# Nanobody design against a Chloroflexota MoaD/ThiS family protein

The starting design is a 124-residue nanobody (VHH) that sits against the strands and adjoining loops of a MoaD/ThiS family protein from Chloroflexota. All structures and outcomes here are computed, not measured.

Target: MNQINFASIILDKPLVNEKTTIQIQSGEYLRGFLSQLNIKPGFSFIILVNGVVSDGDYYVQAGDVIHCLPQITGG

Starting design: QVQLQESGGGLVQAGGSLRLSCATSTHLSSRTAMAWFRQAPGKEREFVAVLSASDDGTDYANSVKNRFTISRDNAKNTVYLQMNSLKPEDTAVYYCAAYEYLYDDGDPYEEENWGQGTQVTVSS

Co-folded model of the target and the binder:
Amino acid sequence: MNQINFASIILDKPLVNEKTTIQIQSGEYLRGFLSQLNIKPGFSFIILVNGVVSDGDYYVQAGDVIHCLPQITGG
Amino acid sequence: QVQLQESGGGLVQAGGSLRLSCATSTHLSSRTAMAWFRQAPGKEREFVAVLSASDDGTDYANSVKNRFTISRDNAKNTVYLQMNSLKPEDTAVYYCAAYEYLYDDGDPYEEENWGQGTQVTVSS
């Protein structure tokens, strides 16, 4: 049974070696979770929350789909 | 399933401009984010620009900021990438992508769809 207090972060190549979905707790700001992501060196990312461009100041809601799109650092 | 078709690529001199188009087979919904990626030979596909699903929010790769602009025309079911001040390093196949953010029986998920790409070649 799915927990109703969670959101999902989607990470794909090349940020990670294989597509990974991470469950995170809702009701907190996104930035604390972003700092804990295990992203390959040389990459950063931009954030879509349910398809809307966002950032770490976003307050996570239950059921959110947070999608990290890769960006090459120094680009 | 949404189908995407890019057009507008070609050969252009450095400093020139091109506008790419991405025609979609369906209306662009408030749950669909649109993006452009590019891939040069021997390199990984890299992010270029994104347009938010439900507002006019945009973001860009640092290498193209202030030179490229993503936009849409919902009446034509088309997303554009205006590329100005082109450089040889912008040479790549450019891909349009659609990310739909959906629910299945209360469970959120996303679907992604890609076009076939359009070649942009910038000569020095």

Numbering is sequential along each chain, with no antibody scheme. Binder framework residue Phe47 and CDR2 residue Val50 cover hydrophobic strand residues of the target, among them Ile46, Leu48 and Leu69. CDR1 and CDR2 meet the target's Gly51–Val53 loop, while CDR3 lies across target Val65 and His67 and reaches Lys19. Each mutant is made from, and compared with, the working design, meaning the best so far. Edits always name binder residues.

Mutant 1. The edits are p.Tyr101Trp/p.Glu112Arg, in CDR3. Tyr101 contacts target Asn50, Gly51, Val65 and His67, hydrogen bonding to the last, and Glu112 lies near the like charge of target Asp12. The pair is expected to weaken binding greatly. No reliable complex emerges. Arginine should relieve the charge repulsion, so the bulky tryptophan is a plausible culprit, but neither edit is tested alone.

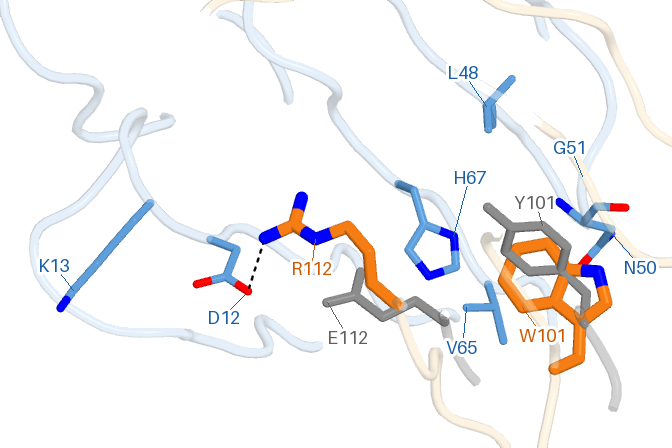
Edits p.Tyr101Trp/p.Glu112Arg near target Asp12, Asn50, Val65 and His67, with old side chains gray, new ones orange and target residues blue. Dashes in these pictures mark polar contacts in a single prediction; the text follows the consensus of the predictions, so the two can differ.

Mutant 2. Change: p.Tyr101Val/p.Tyr109Arg, in CDR3, replacing the same Tyr101 and a tyrosine that only grazes target Val65. Predicted effect on the binder's hold: tighter. Val101 keeps contact with target Asn50 and Val65, and Arg109 finds no lasting partner. Binder Glu110 gains a hydrogen bond to target His67, while CDR2 loses contacts with target Ile46 and Leu48. The smaller valine may give Glu110 access to the histidine. Both edits enter the working design.

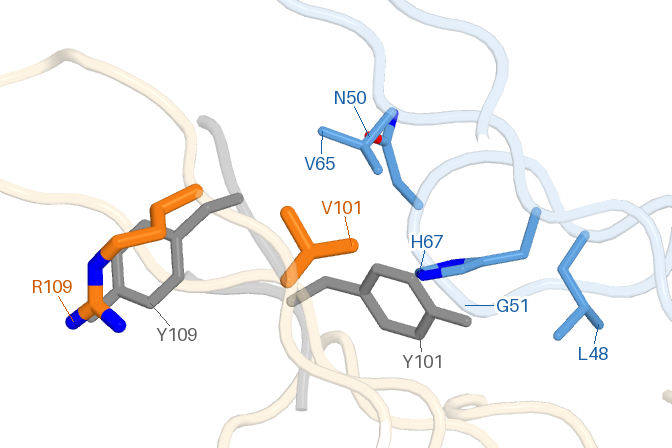
Edits p.Tyr101Val/p.Tyr109Arg beside target Asn50, Gly51, Val65 and His67.

Mutant 3. The single edit p.Tyr99Val removes a CDR3 ring resting on target Leu48, His67 and Leu69. As a result, much of the predicted affinity is lost. Val99 still touches Leu48 and His67 but not Leu69, and binder Phe37 and Phe47 lose that leucine too. New hydrogen bonds to target Asn50 and Gly63 do not compensate. The ring probably holds together the hydrophobic cluster around Leu69.

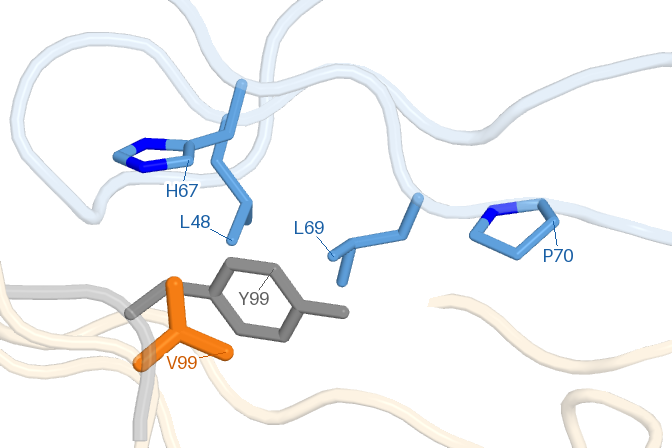
Edit p.Tyr99Val among target Leu48, His67, Leu69 and Pro70.

Mutant 4. In p.Arg31Met/p.Pro108Ala, the old CDR1 arginine brushes target Asn50 and Gly51, and the CDR3 proline lies against target Gly63 and Val65. Should the binder carry both edits, its computed affinity will fall sharply. The prediction settles on no dependable arrangement. Alanine offers less surface than proline and methionine lacks arginine's polar tip, but which matters is unresolved.

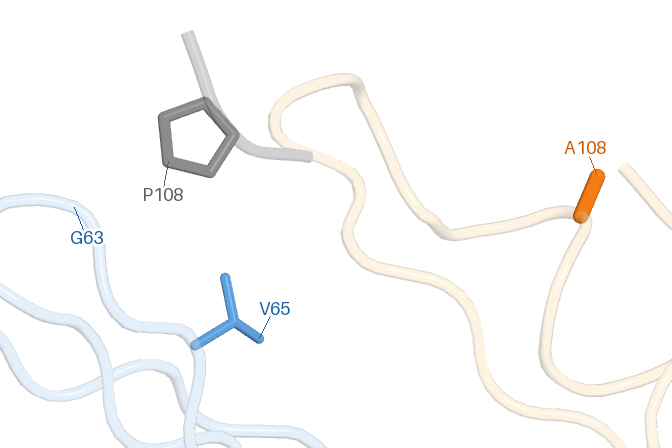
Edit p.Pro108Ala, overlaid on the working design's pose, with target Gly63 and Val65.

Mutant 5. The pair p.Val50Ile/p.Ser54Asn alters CDR2, where Val50 contacts target Leu69 and Ser54 has no regular partner. Relative to the working design, it makes the modelled interaction much weaker. The binder's placement becomes uncertain. Isoleucine's extra carbon may crowd the cluster at Leu69, though the asparagine could also contribute.

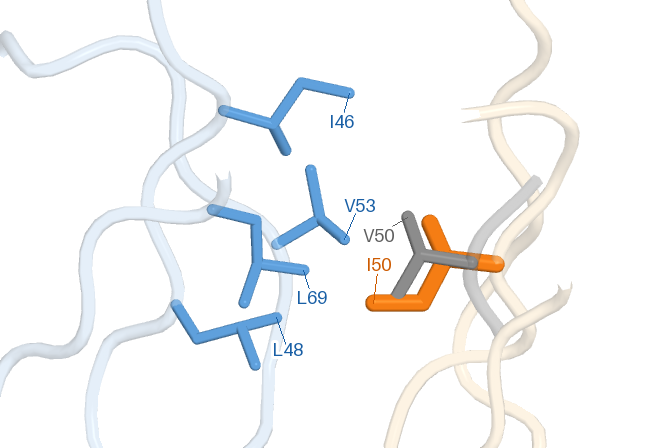
Edit p.Val50Ile facing target Ile46, Leu48, Val53 and Leu69.

Mutant 6. The edits are p.Ser52Thr/p.Asp59Trp/p.Val101Ser. In CDR2, Ser52 touches target Val52 and hydrogen bonds to the backbone of target Val53, while Asp59 skims target Ile46 and Val53. Val101 contacts target Asn50 and Val65. In prediction, this mutant looks like a far worse binder than the working design. It yields no trustworthy pose. Threonine may crowd the backbone bond, tryptophan may be oversized, and serine gives up nonpolar contact.

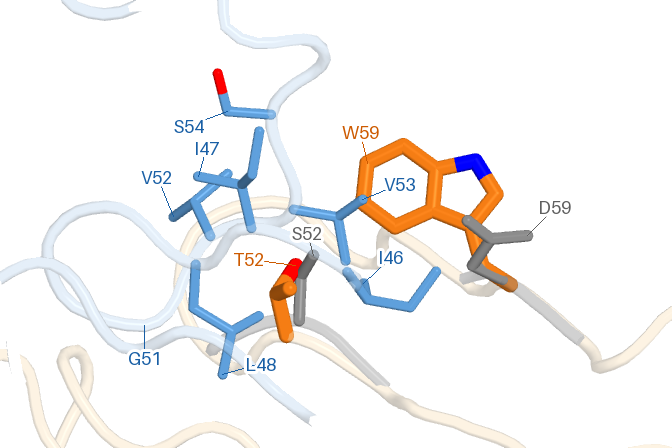
Edits p.Ser52Thr/p.Asp59Trp, overlaid on the working design's pose, with target Ile46, Val52 and Val53.

Mutant 7. The pair p.Ser52Tyr/p.Asp59Asn again replaces the CDR2 serine bonded to the target's backbone and the aspartate near target Ile46. It is expected to weaken binding severely. No convincing complex forms. Asparagine is about the size of aspartate, so suspicion falls on tyrosine, whose hydroxyl sits too far out to stand in for serine's.

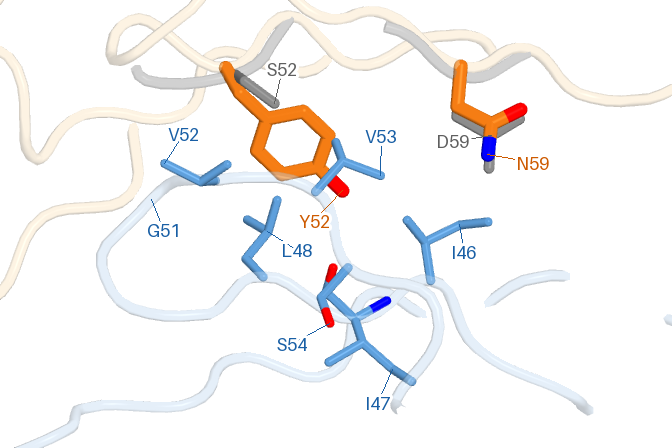
Edits p.Ser52Tyr/p.Asp59Asn, overlaid on the working design's pose, near target Ile46 and Gly51–Val53.

Mutant 8. Change: p.Ser52Tyr/p.Gly57Val/p.Glu110Asn. Besides Ser52, this replaces a CDR2 glycine just touching target Val53, and the CDR3 glutamate that contacts target Ile10 and Val65, forms a salt bridge with Lys19 and hydrogen bonds to His67. Predicted effect on the hold: far looser. The pose is again unresolved. Asparagine cannot form the salt bridge, and the recurring Tyr52 suggests little room beside the target loop.

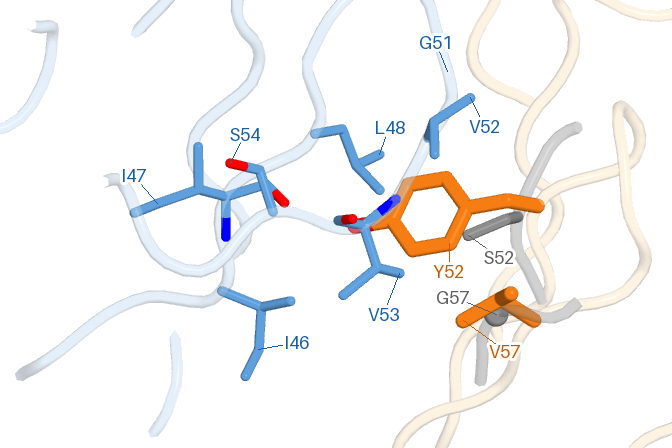
Edits p.Ser52Tyr/p.Gly57Val, overlaid on the working design's pose, near target Gly51, Val52 and Val53.

Mutant 9. In p.Glu100Gln/p.Glu110Tyr, two CDR3 acids are replaced: Glu100 hardly reaches target His67, whereas Glu110 bonds to both His67 and Lys19. As a result, a great deal of predicted affinity is lost. Gln100 makes no stable contact, and Tyr110 lies on target Ile10, Val65 and His67 without either bond. Binder Glu112 takes over the salt bridge and CDR2 regains some packing, but these apparently cannot replace a carboxylate serving two partners.

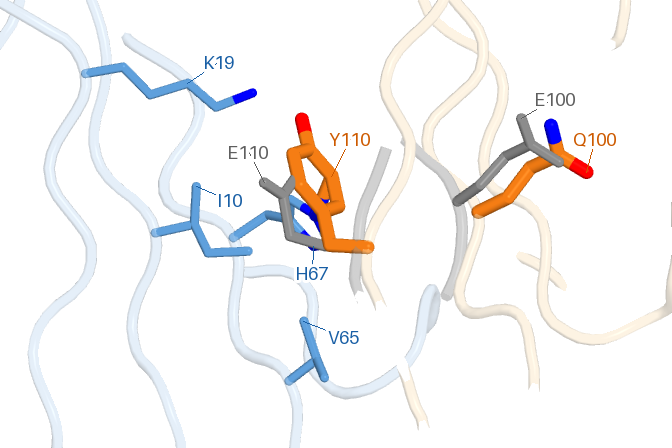
Edits p.Glu100Gln/p.Glu110Tyr with target Ile10, Lys19, Val65 and His67.

Mutant 10. The edits p.Val101Leu/p.Pro108Leu replace two CDR3 residues that share target Val65, with Val101 also touching target Asn50 and Pro108 target Gly63. Should the binder carry them, its computed affinity will fall steeply. The model cannot place it with confidence. Two longer side chains may compete for the space over Val65.

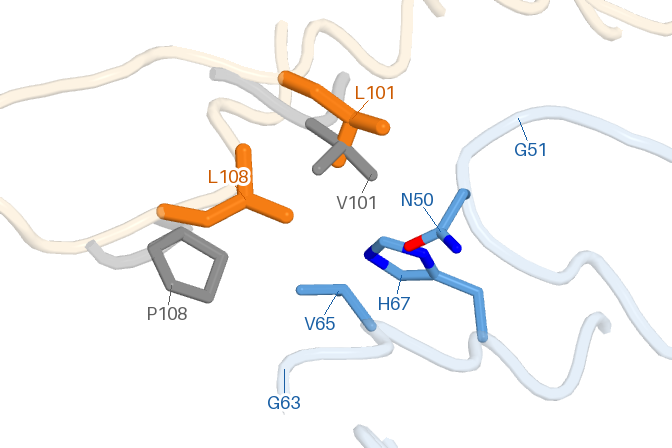
Edits p.Val101Leu/p.Pro108Leu around target Asn50, Gly63 and Val65.

Mutant 11. The lone edit p.Ala53Val affects a CDR2 alanine that touches target Gly51 and shares a backbone hydrogen bond with it. Relative to the working design, it makes the modelled interaction stronger. The new valine has no persistent target contact, although binder Asp59 now settles against target Ile46. The contacts do not really explain the gain, which may come from a shift in CDR2's shape. The edit is carried forward.

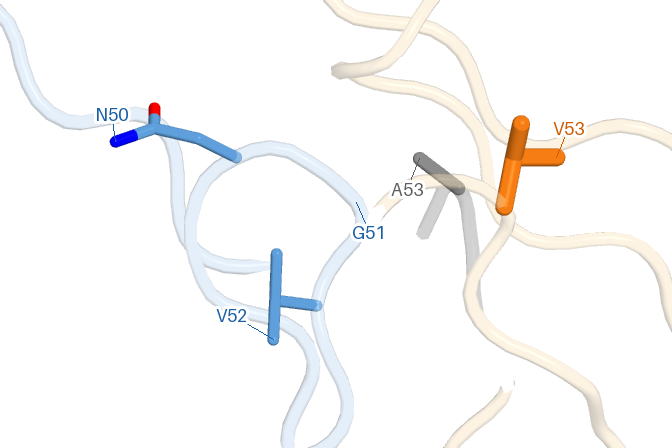
Edit p.Ala53Val beside target Asn50, Gly51 and Val52.

Mutant 12. The edits are p.Ser54Arg/p.Glu100Val/p.Tyr103Lys. Ser54 in CDR2 grazes target Val52; in CDR3, Glu100 grazes target His67 and Tyr103 has no consistent contact. In prediction, this mutant looks like a better binder than the working design. Arg54 rests on Val52, presumably through its long aliphatic stem, and binder Glu110 adds packing against His67. Val100 and Lys103 stay peripheral. The added packing may account for the gain, but credit cannot be divided. All three edits are kept.

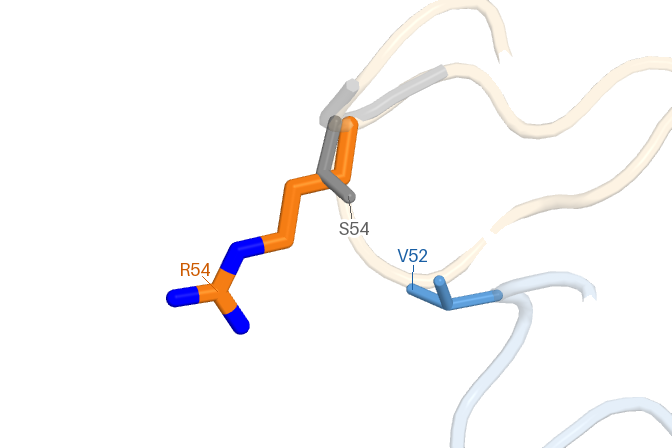
Edit p.Ser54Arg next to target Val52.

Mutant 13. In p.Arg31Ser/p.Thr32Ile/p.Asp59Arg, CDR1 gives up an arginine now hydrogen bonded to target Asn50 and a threonine brushing target Gly51, and CDR2 gives up the aspartate at the edge of target Ile46 and Val53. The set is expected to weaken binding greatly. Ser31 loses touch with the target, while Ile32 packs against Asn50 and Gly51 and Arg59 against Ile46 and Val53. Binder Ala33, Val50 and Ser52 each lose a contact as the framework gains others, suggesting a shift to a poorer fit.

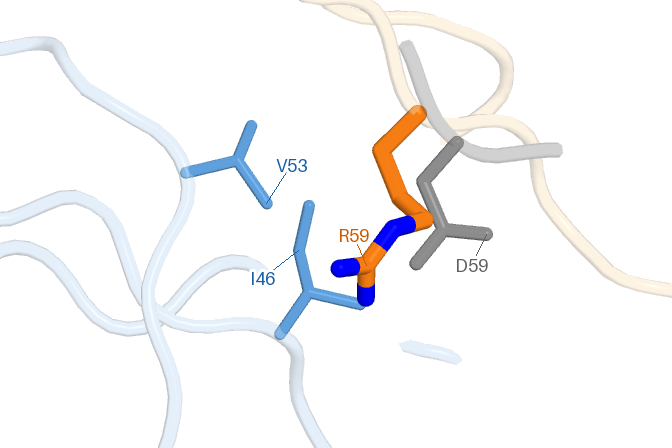
Edit p.Asp59Arg beside target Ile46 and Val53.

Mutant 14. Change: p.Arg31Gly/p.Val101Tyr/p.Glu110Tyr, replacing the arginine bonded to target Asn50, the valine on target Asn50 and Val65, and the glutamate linking target Lys19 and His67. Predicted effect on the hold: looser. Gly31 retains only marginal contact. Tyr101 spreads from target Leu48 to His67 and hydrogen bonds to the histidine, while Tyr110 hydrogen bonds to Lys19. These neutral bonds may only partly replace the glutamate's charged ones, despite the broader packing.

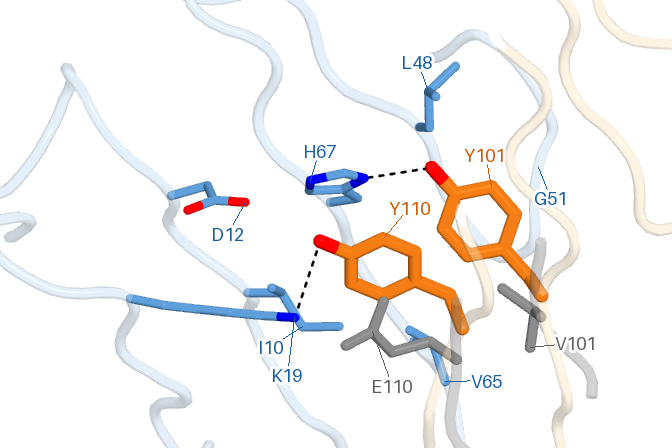
Edits p.Val101Tyr/p.Glu110Tyr among target Ile10, Lys19, Leu48, Val65 and His67.

Mutant 15. The single edit p.Pro108Val replaces a CDR3 proline that at this stage only lightly touches target Gly63 and Val65. As a result, predicted affinity is neither appreciably gained nor lost. Valine makes the same light contacts, probably because it is similarly compact and nonpolar. Binder Arg31 loses its hydrogen bond to target Asn50 at no evident cost. The working design keeps proline.

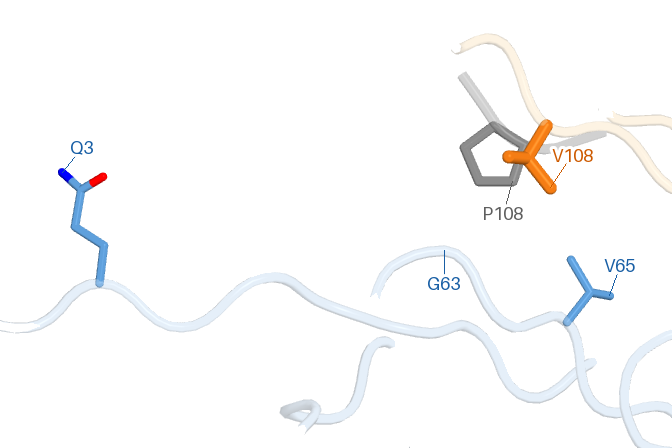
Edit p.Pro108Val near target Gly63 and Val65.

Mutant 16. The pair p.Asp55Asn/p.Asp59Phe replaces two CDR2 acids, Asp55 skimming target Val52 and Asp59 skimming target Ile46 and Val53. Should the binder carry both, its computed affinity will rise. Asn55 remains marginal, while Phe59 packs against Ile46. Binder Ser52 gains a hydrogen bond to the backbone of target Gly51, and binder Val50 loses contact with target Val53. A phenyl ring likely suits this hydrophobic patch better than a carboxylate, though its effect is not isolated. Both edits are retained.

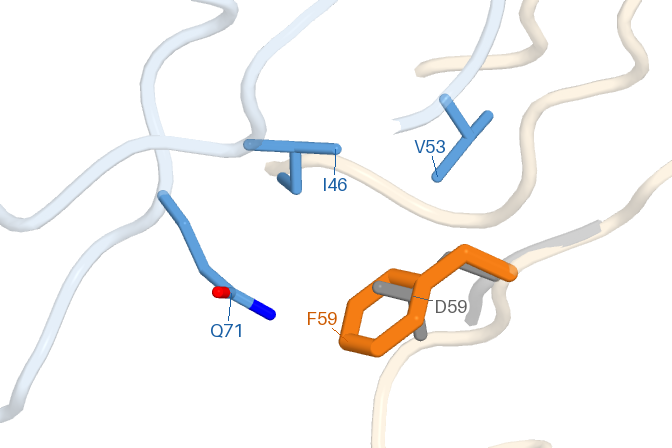
Edit p.Asp59Phe with target Ile46, Val53 and Gln71.

The best design overall is mutant 16, which carries p.Ala53Val/p.Ser54Arg/p.Asp55Asn/p.Asp59Phe/p.Glu100Val/p.Tyr101Val/p.Tyr103Lys/p.Tyr109Arg. It is predicted to bind far better than the start, with a confidently modelled interface.

Final design: QVQLQESGGGLVQAGGSLRLSCATSTHLSSRTAMAWFRQAPGKEREFVAVLSVRNDGTFYANSVKNRFTISRDNAKNTVYLQMNSLKPEDTAVYYCAAYVVLKDDGDPREEENWGQGTQVTVSS

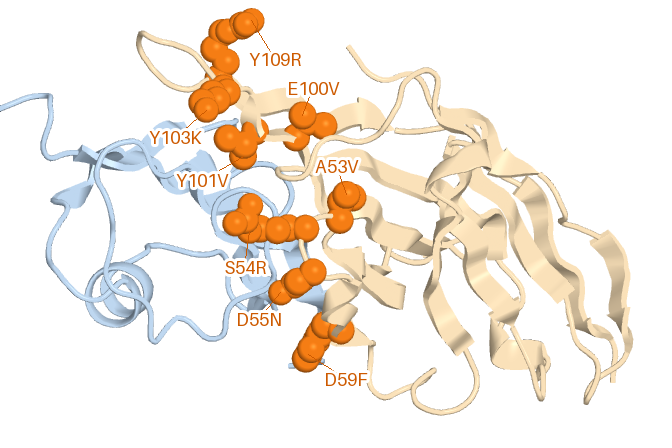
The whole final complex, with the target pale blue, the binder pale orange and side chains that differ from the start as orange spheres.

The predictions favor a binder that covers target Ile46, Leu48 and Leu69 with Tyr99, Phe37, Phe47, Val50 and Phe59. At the target's Gly51–Val53 loop, they favor a small hydroxyl at binder position 52 to bond with the backbone, followed by Val53 and Arg54. Over target Val65, compact nonpolar residues fare best: valine at binder position 101 and proline or valine at 108. Binder Glu110 supplies the acid for target Lys19 and His67.

The clearest edit to avoid is shrinking binder Tyr99 to valine. Other warnings come only from combined edits: replacing binder Arg31, Ser52 or Glu110, enlarging Val50, and placing tryptophan, leucine or serine at 101, alanine or leucine at 108, or tryptophan, asparagine or arginine at 59. The predictions do not favor extra contacts that come at the expense of the hydrophobic core or the polar bonds of binder Glu110.